Sequence changes in a minibinder against a Geotoga petraea nucleotidyltransferase

The target is a predicted nucleotidyltransferase from Geotoga petraea.

Target sequence: MNKNIKNEIEKITNKIKDTENIKKIYLFGSYAYGNPNINSDIDLCIISDGNKRKIEIMNDIREKIGYSIDYPLDIIVYKPEEFIERANSKTSLENKISNNGVVIYEKRAS

Starting binder sequence: QKTIKEVFIQQLRDGFRDLGLRVRITRKGNILRIESLDTGEVLIVTMGDAKFPREFDDFERKLLEQKAARQ

Folding the sequences together gives this model.
Amino acid sequence: MNKNIKNEIEKITNKIKDTENIKKIYLFGSYAYGNPNINSDIDLCIISDGNKRKIEIMNDIREKIGYSIDYPLDIIVYKPEEFIERANSKTSLENKISNNGVVIYEKRAS
Amino acid sequence: QKTIKEVFIQQLRDGFRDLGLRVRITRKGNILRIESLDTGEVLIVTMGDAKFPREFDDFERKLLEQKAARQ
């Protein structure tokens, strides 16, 4: 992963990590375990235990990120229990994320 | 083959169903066409667009208001 992408991902993470009770962020897809090209999306899986609906959480996240991102960005949001349940299926996207994704942020429990 | 976009679209379908809203979602690349089967109103949005969640939420609220008005 080149330095420009790493810097961009770090900036995104810092903008959103304190928003919407985010507990964990995975990077997945081409930039995590594939062969990215110029058209590749940054794929983020966000685990949030906040009380808002997932679409409202996504809207708040997109507003924090704004329009300054140079790369296509895909975001998907899960509640913690939902993600765990879906990841139990060996062929699911969530299983692939859980096993092969890169944890770029995790809130410490204490 | 499950992709992030396919999982995302299914999450949208589940959300409409849970709200009692009947819609048809069709896809061409990253562009979604979401049509209300009750009113004929259409939202066209691009997955990954920063404005998508706001436009989607506004459309959903409008459909809910129209459903309430029919009762």

All structures, and all verdicts on whether a change helps, harms or preserves binding, are computed rather than measured.

Mutant 1. Ile4→His + Lys5→Asn, in the binder's first helix, is predicted to be deleterious, so the starting design remains the incumbent, the best design so far. Ile4 originally rests against target Phe28, Asp74 and Ile76, while Lys5 forms salt bridges with target Asp41 and Asp74. The mutant cannot be placed reliably on the target. It gives up both a hydrophobic side chain and a positive charge, and either loss could matter.

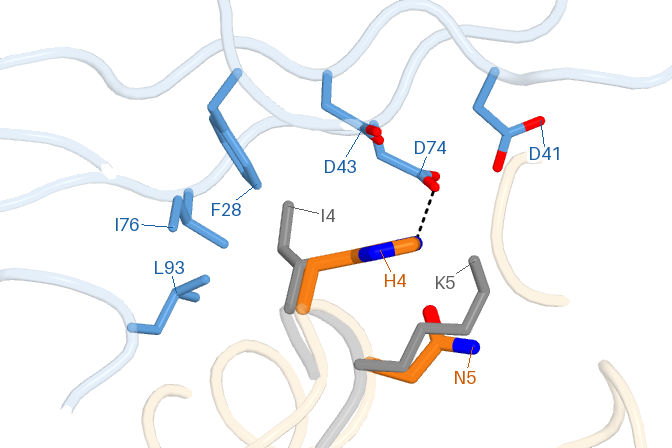
Ile4→His + Lys5→Asn near target Phe28, Asp41, Asp74 and Ile76, with old side chains in gray, new ones in orange and target residues in blue. Here and below, any dashes link polar atoms that lie close in one sampled model; the description keeps to bonds found in a majority of the models.

Mutant 2. With Ile4→Met + Gly48→Tyr, predicted binding is weaker than the incumbent's. The binder's loop residue Gly48 only grazes target Arg62 and Leu73, and no dependable model shows where tyrosine would go. Flexible methionine may fit the Ile4 site less well, or the loop may not accept a bulky ring.

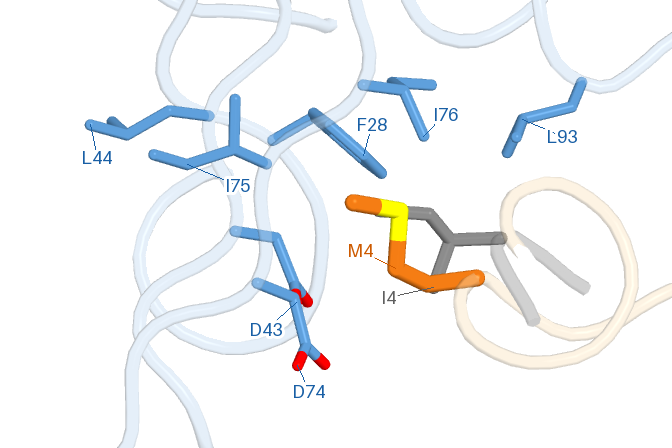
Ile4→Met beside target Phe28, Asp74 and Ile76.

Mutant 3. Val7→Thr, in the first helix, is inferior by the score. Valine lies against target Ile76 and Leu93, whereas the mutant's binding mode is uncertain. Threonine has nearly the same shape but trades a methyl group for a hydroxyl, which suggests that this hydrophobic patch tolerates polarity poorly.

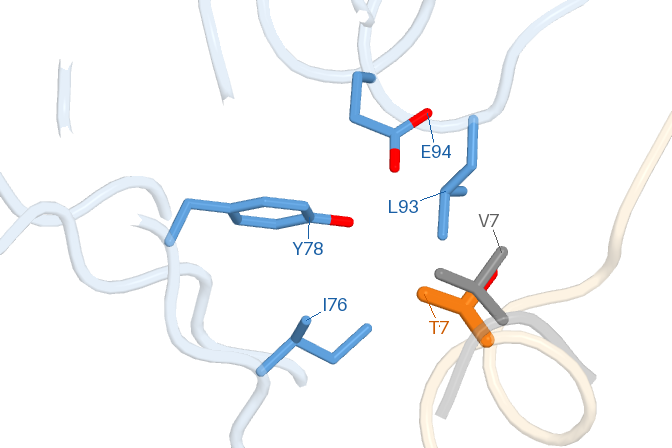
Val7→Thr with target Ile76, Tyr78, Leu93 and Glu94.

Mutant 4. Lys2→Val + Lys51→Leu is predicted to be neutral and is not kept. Binder position 2, in the opening loop, only brushes target Leu93 with either side chain. In the second helix, Leu51 loses most of the contact that lysine makes with target Tyr67, while binder Ile4 gains one with target Asp43. Neither lysine's charge appears essential.

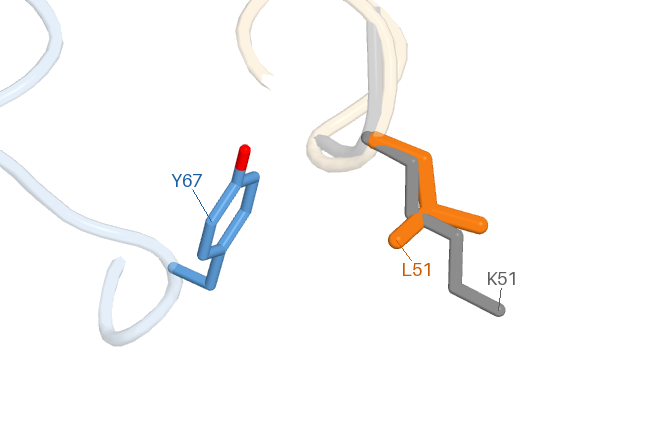
Lys51→Leu beside target Tyr67, with the old binder superimposed on the new pose.

Mutant 5. The modelled interaction gets much weaker with Ile4→Gln + Val7→Leu. The original pair covers target Phe28, Asp74, Ile76 and Leu93, and the mutant yields no trustworthy complex. Glutamine brings a polar amide to a largely hydrophobic surface, and leucine may be too large for the valine site, but their effects cannot be separated.

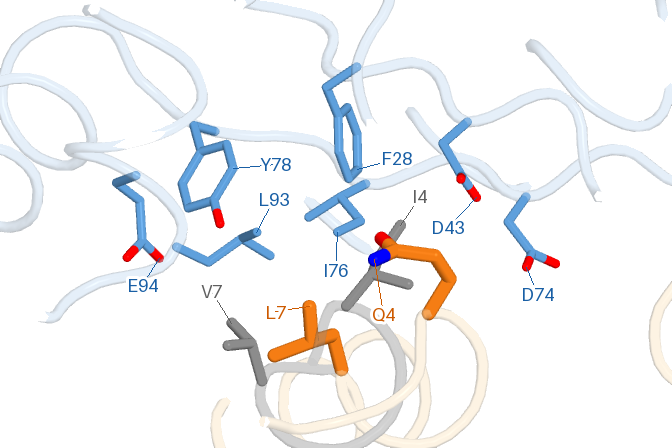
Ile4→Gln + Val7→Leu facing target Phe28, Asp74, Ile76 and Leu93.

Mutant 6. Ile4→Leu + Ile9→Val leaves predicted binding about the same, and the incumbent stays. Leu4 still meets target Phe28 and Asp74 but exchanges Ile76 for Asp43. Position 9, on the same binder helix, has no consistent target contact before or after. Binder Phe8 and Phe52 gain contacts with target Ile55 and Met58, respectively. A branched hydrophobic residue of isoleucine's size thus seems acceptable at position 4.

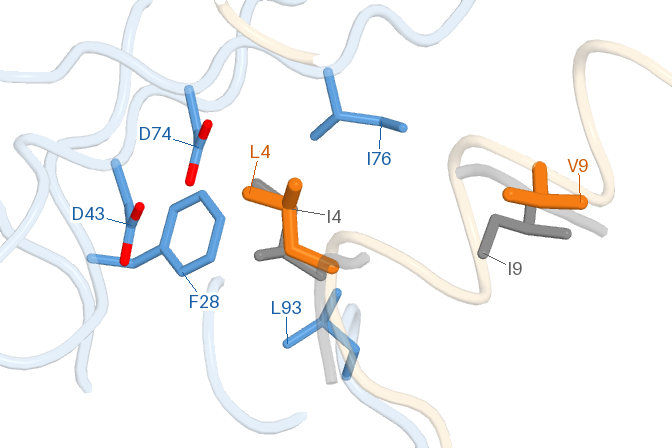
Ile4→Leu + Ile9→Val with target Phe28, Asp43, Asp74 and Ile76.

Mutant 7. Lys51→Val + Phe56→Asn is predicted to be strongly deleterious. In the incumbent, these second-helix residues touch target Tyr67 and Ile55, respectively; the mutant's contacts are too uncertain to read. Asparagine is plausibly a poor partner for the nonpolar target Ile55, although valine's low preference for helices could also contribute.

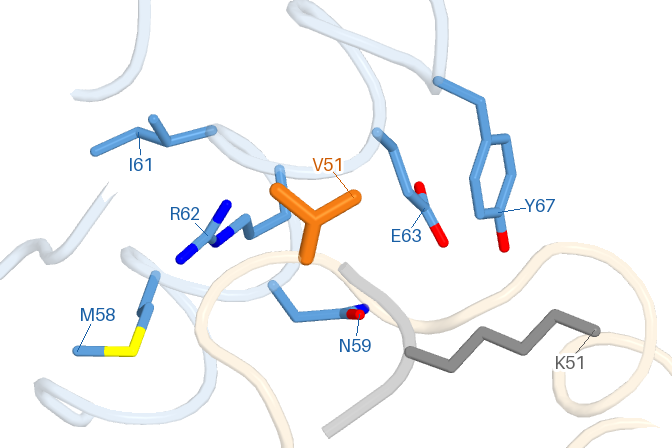
Lys51→Val near target Arg62, Glu63 and Tyr67, with the mutant superimposed on the earlier design's pose.

Mutant 8. For Gln11→Ile + Lys51→Gln, predicted binding is far weaker. Binder Gln11, in the first helix, normally leans on target Ile76, and Lys51 on target Tyr67. No convincing bound arrangement emerges after the changes. Since mutant 4 tolerates the loss of Lys51, suspicion falls on position 11, where isoleucine lacks glutamine's reach and hydrogen-bonding amide, but this pair does not prove it.

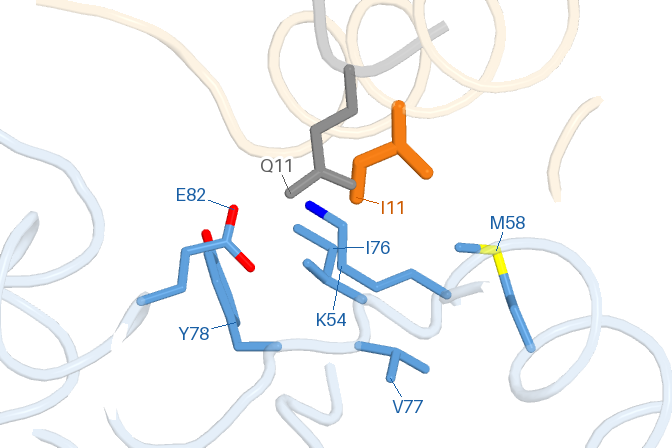
Gln11→Ile among target Lys54, Ile76, Val77 and Tyr78.

Mutant 9. Gln11→Asn + Arg54→Glu is greatly inferior by the score. The first change shortens the side chain that reaches target Ile76. The second reverses the charge of a second-helix residue that forms a salt bridge with target Glu63. Either could cost binding in the model, and there is no reliable structure to distinguish them.

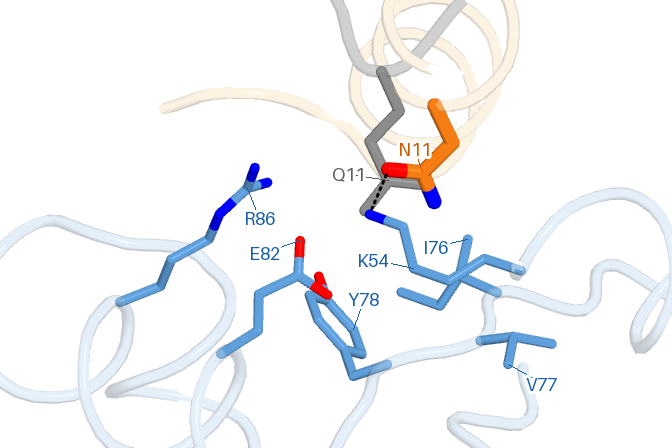
Gln11→Asn near target Lys54, Ile76, Val77 and Tyr78.

Mutant 10. Val7→Lys + Ala50→Glu weakens the modelled interaction. Both changes put charges where small nonpolar residues meet the target: Val7 at target Ile76 and Leu93, and the loop residue Ala50 at target Tyr67. The new contacts are unresolved. The result agrees with the apparent dislike of polarity at position 7 in mutant 3, though Glu50 may share the blame.

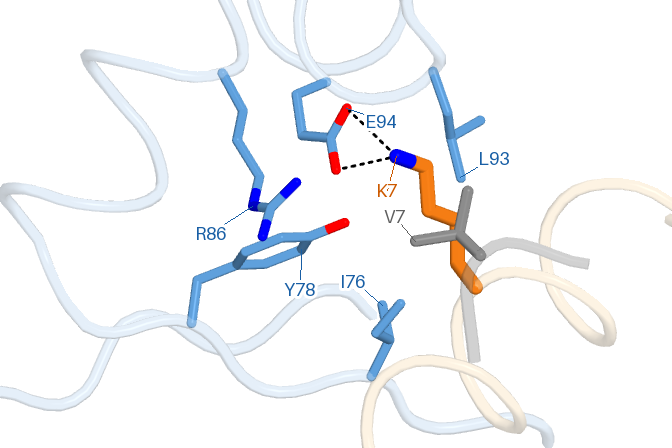
Val7→Lys with target Ile76, Tyr78, Leu93 and Glu94.

Mutant 11. Arg54→Glu + Phe56→Ile is predicted to be strongly beneficial and becomes the incumbent. Ile56 keeps phenylalanine's contact with target Ile55. Binder Phe8 and Asp57 now reach that residue too, and Asp57 also meets target Glu56. There are apparent costs: Glu54 puts a like charge beside target Glu63 in place of a salt bridge, and binder Lys5 loses its bridge to target Asp74. The smaller Ile56 may let both helices settle around target Ile55 and outweigh those costs, although neither change is tested alone. Because Glu54 is tolerated here, Asn11 looks the likelier problem in mutant 9.

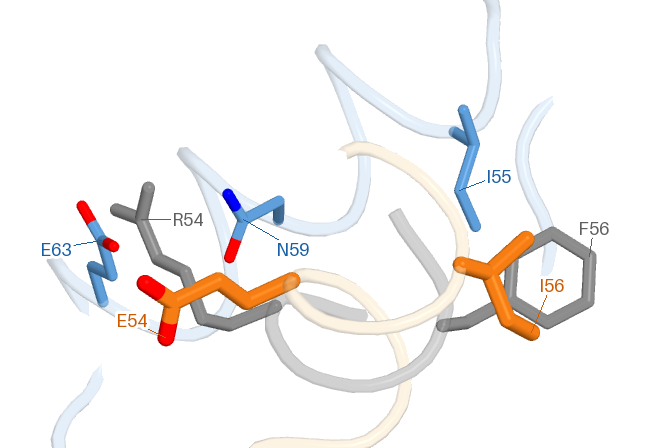
Arg54→Glu + Phe56→Ile opposite target Ile55, Asn59 and Glu63.

Mutant 12. With Ile4→Thr + Ile56→Met, predicted binding is much weaker than the new incumbent's. Thr4 retains target Phe28 but loses Asp74 and Ile76. Met56 still touches target Ile55, yet binder Phe8 no longer does, and binder Asp57 leaves target Glu56. Packing thins along both helices, which probably outweighs the return of the salt bridge from Lys5 to target Asp74 and the relief of repulsion at target Glu63.

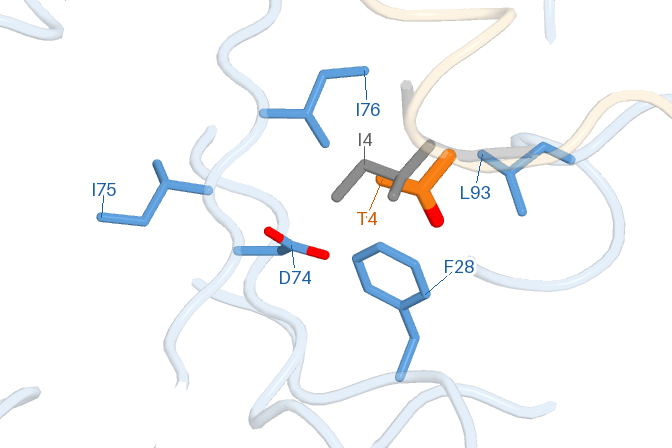
Ile4→Thr beside target Phe28, Asp74 and Ile76.

Mutant 13. Phe8→Met, in the first helix, is level with the incumbent by the score and is not carried forward. The ring sits against target Ile55 and Met58, whereas methionine only skims target Ile75 and Ile76. Binder Asp57 also loses its contacts with target Arg53 and Ile55. In possible compensation, the backbones of binder Gly15 and Gly48 gain hydrogen bonds to target Arg53 and Arg62, and Lys5 pairs again with target Asp74. A neutral outcome can conceal considerable rearrangement.

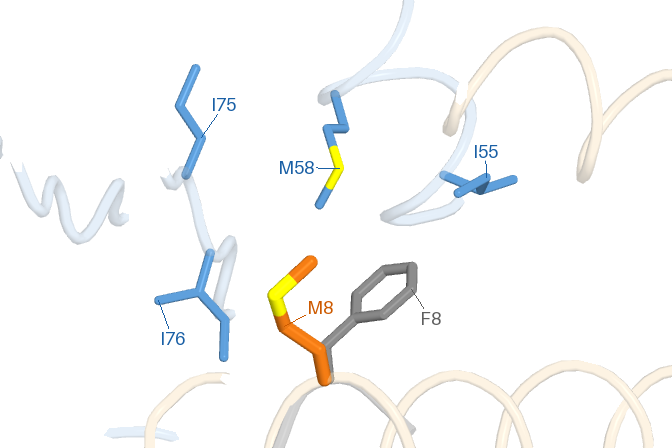
Phe8→Met among target Ile55, Met58, Ile75 and Ile76.

Mutant 14. Pro53→Ala, in the second helix, makes the modelled interaction far weaker. Alanine touches target Met58 and Asn59 just as proline does, so the local contacts do not explain the result. The visible loss is elsewhere, between binder Gln1 and target Ser92 and Leu93. Proline's rigid ring may help set the orientation of the whole binder.

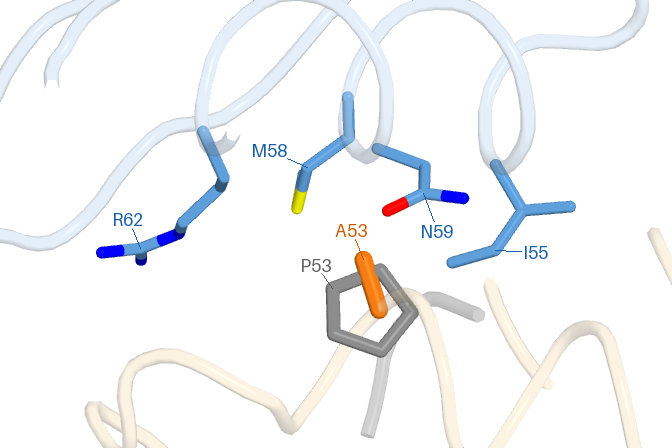
Pro53→Ala with target Ile55, Met58, Asn59 and Arg62.

Mutant 15. Ala50→Pro + Glu54→Arg is superior by the score, and both changes enter the incumbent. Pro50 stays against target Tyr67 but, having no backbone NH, lacks alanine's hydrogen bond to it; binder Lys51 regains contact with the same tyrosine. The restored Arg54 replaces repulsion with a salt bridge to target Glu63, and it adds packing and a backbone hydrogen bond to target Asn59. Better charge matching and a stiffer loop may both help. The result also points to Ile56 as the useful change in mutant 11.

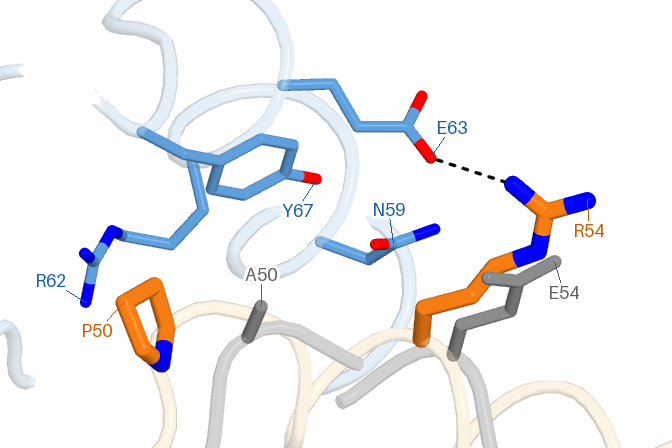
Ala50→Pro + Glu54→Arg facing target Asn59, Arg62, Glu63 and Tyr67.

Mutant 16. Ile4→Pro + Phe8→Met is predicted to be deleterious, and the incumbent stands. Pro4 keeps target Phe28 and gains Leu93 but gives up Asp74 and Ile76, while Met8 holds target Met58 and Ile76 but loses Ile55. Binder Gln11 also slips off target Ile76, and new contacts from binder Lys5 and Pro53 apparently do not compensate. As Met8 alone is neutral in an earlier background, proline is the likelier cause, perhaps because it cannot fill isoleucine's space.

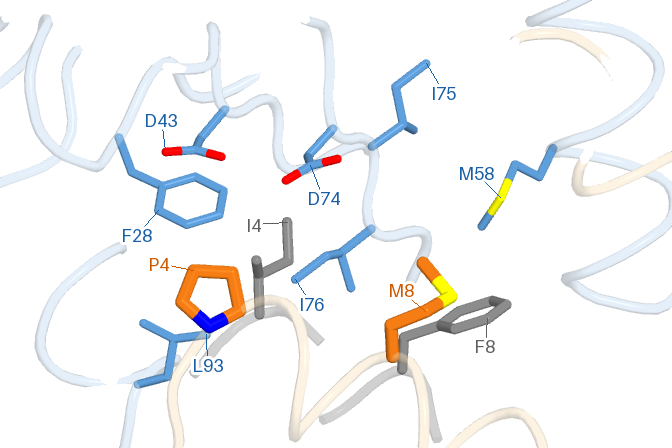
Ile4→Pro + Phe8→Met near target Phe28, Met58, Asp74, Ile76 and Leu93.

Mutant 17. With Asp57→Val, in the second helix, predicted binding is stronger, and the change is kept. Valine gives up the salt bridge to target Arg53 but still lies against target Ile55 and Glu56. Binder Gln11 gains contact with target Lys54, and the Gly15 backbone hydrogen-bonds to target Arg53. Binder Arg61 loses both a repulsive approach to target Arg53 and a salt bridge to target Glu56, and binder Arg54 loses its packing against target Asn59. A nonpolar side chain probably suits a site between an isoleucine and a glutamate better than an acid does.

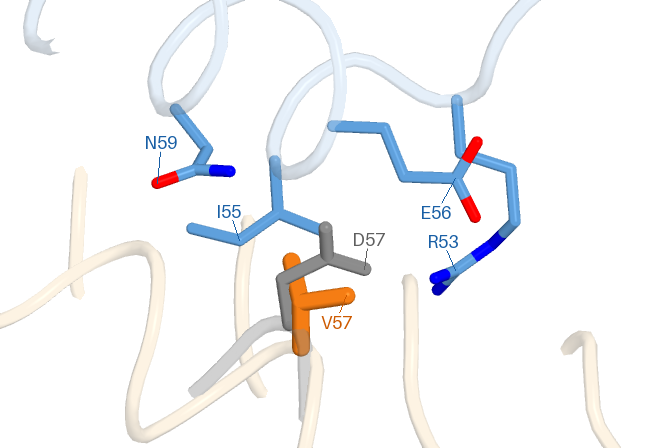
Asp57→Val beside target Arg53, Ile55, Glu56 and Asn59.

The best design overall is mutant 17, which differs from the start by Ala50→Pro + Phe56→Ile + Asp57→Val. Its predicted binding is far stronger than the starting design's, and its interface is modelled with confidence.

Final binder sequence: QKTIKEVFIQQLRDGFRDLGLRVRITRKGNILRIESLDTGEVLIVTMGDPKFPREIVDFERKLLEQKAARQ

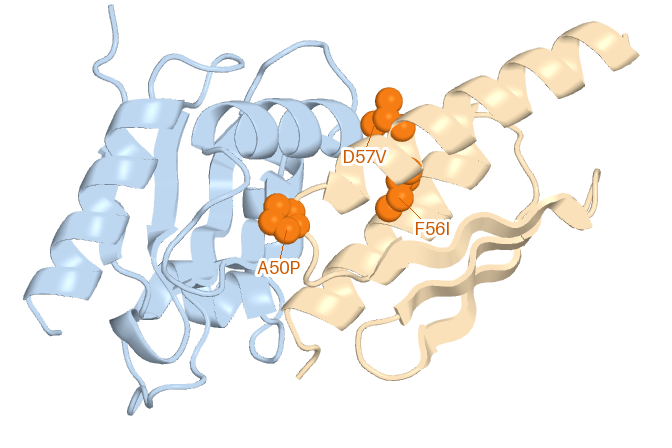
The whole final complex, with the target in pale blue, the binder in pale orange and the side chains that differ from the start as orange spheres.

On the binder's first helix, the predictions favor hydrophobic cover for target Phe28, Ile76 and Leu93. That means isoleucine or leucine at position 4 and valine at position 7; every mutant with a polar residue at either site fares worse. Gln11 is best retained, since it contacts target Lys54 and Ile76 and hydrogen-bonds to the backbone of target Val77 in the final model, although its replacements are tested only in pairs. Position 8 accepts phenylalanine or, in at least one background, methionine, and Lys5 offers a positive charge to target Asp74.

On the second helix, the predictions favor proline over alanine at position 53, and compact, branched hydrophobic residues, Ile56 and Val57, around target Ile55. Pro50 in the preceding loop, against target Tyr67, and Arg54, near target Asn59 and Glu63, are favored as a pair, while binder Glu60 supplies a salt bridge to target Arg53. The models argue against thinning the hydrophobic contacts or making them polar, and against preserving a salt bridge at a site better served by nonpolar packing.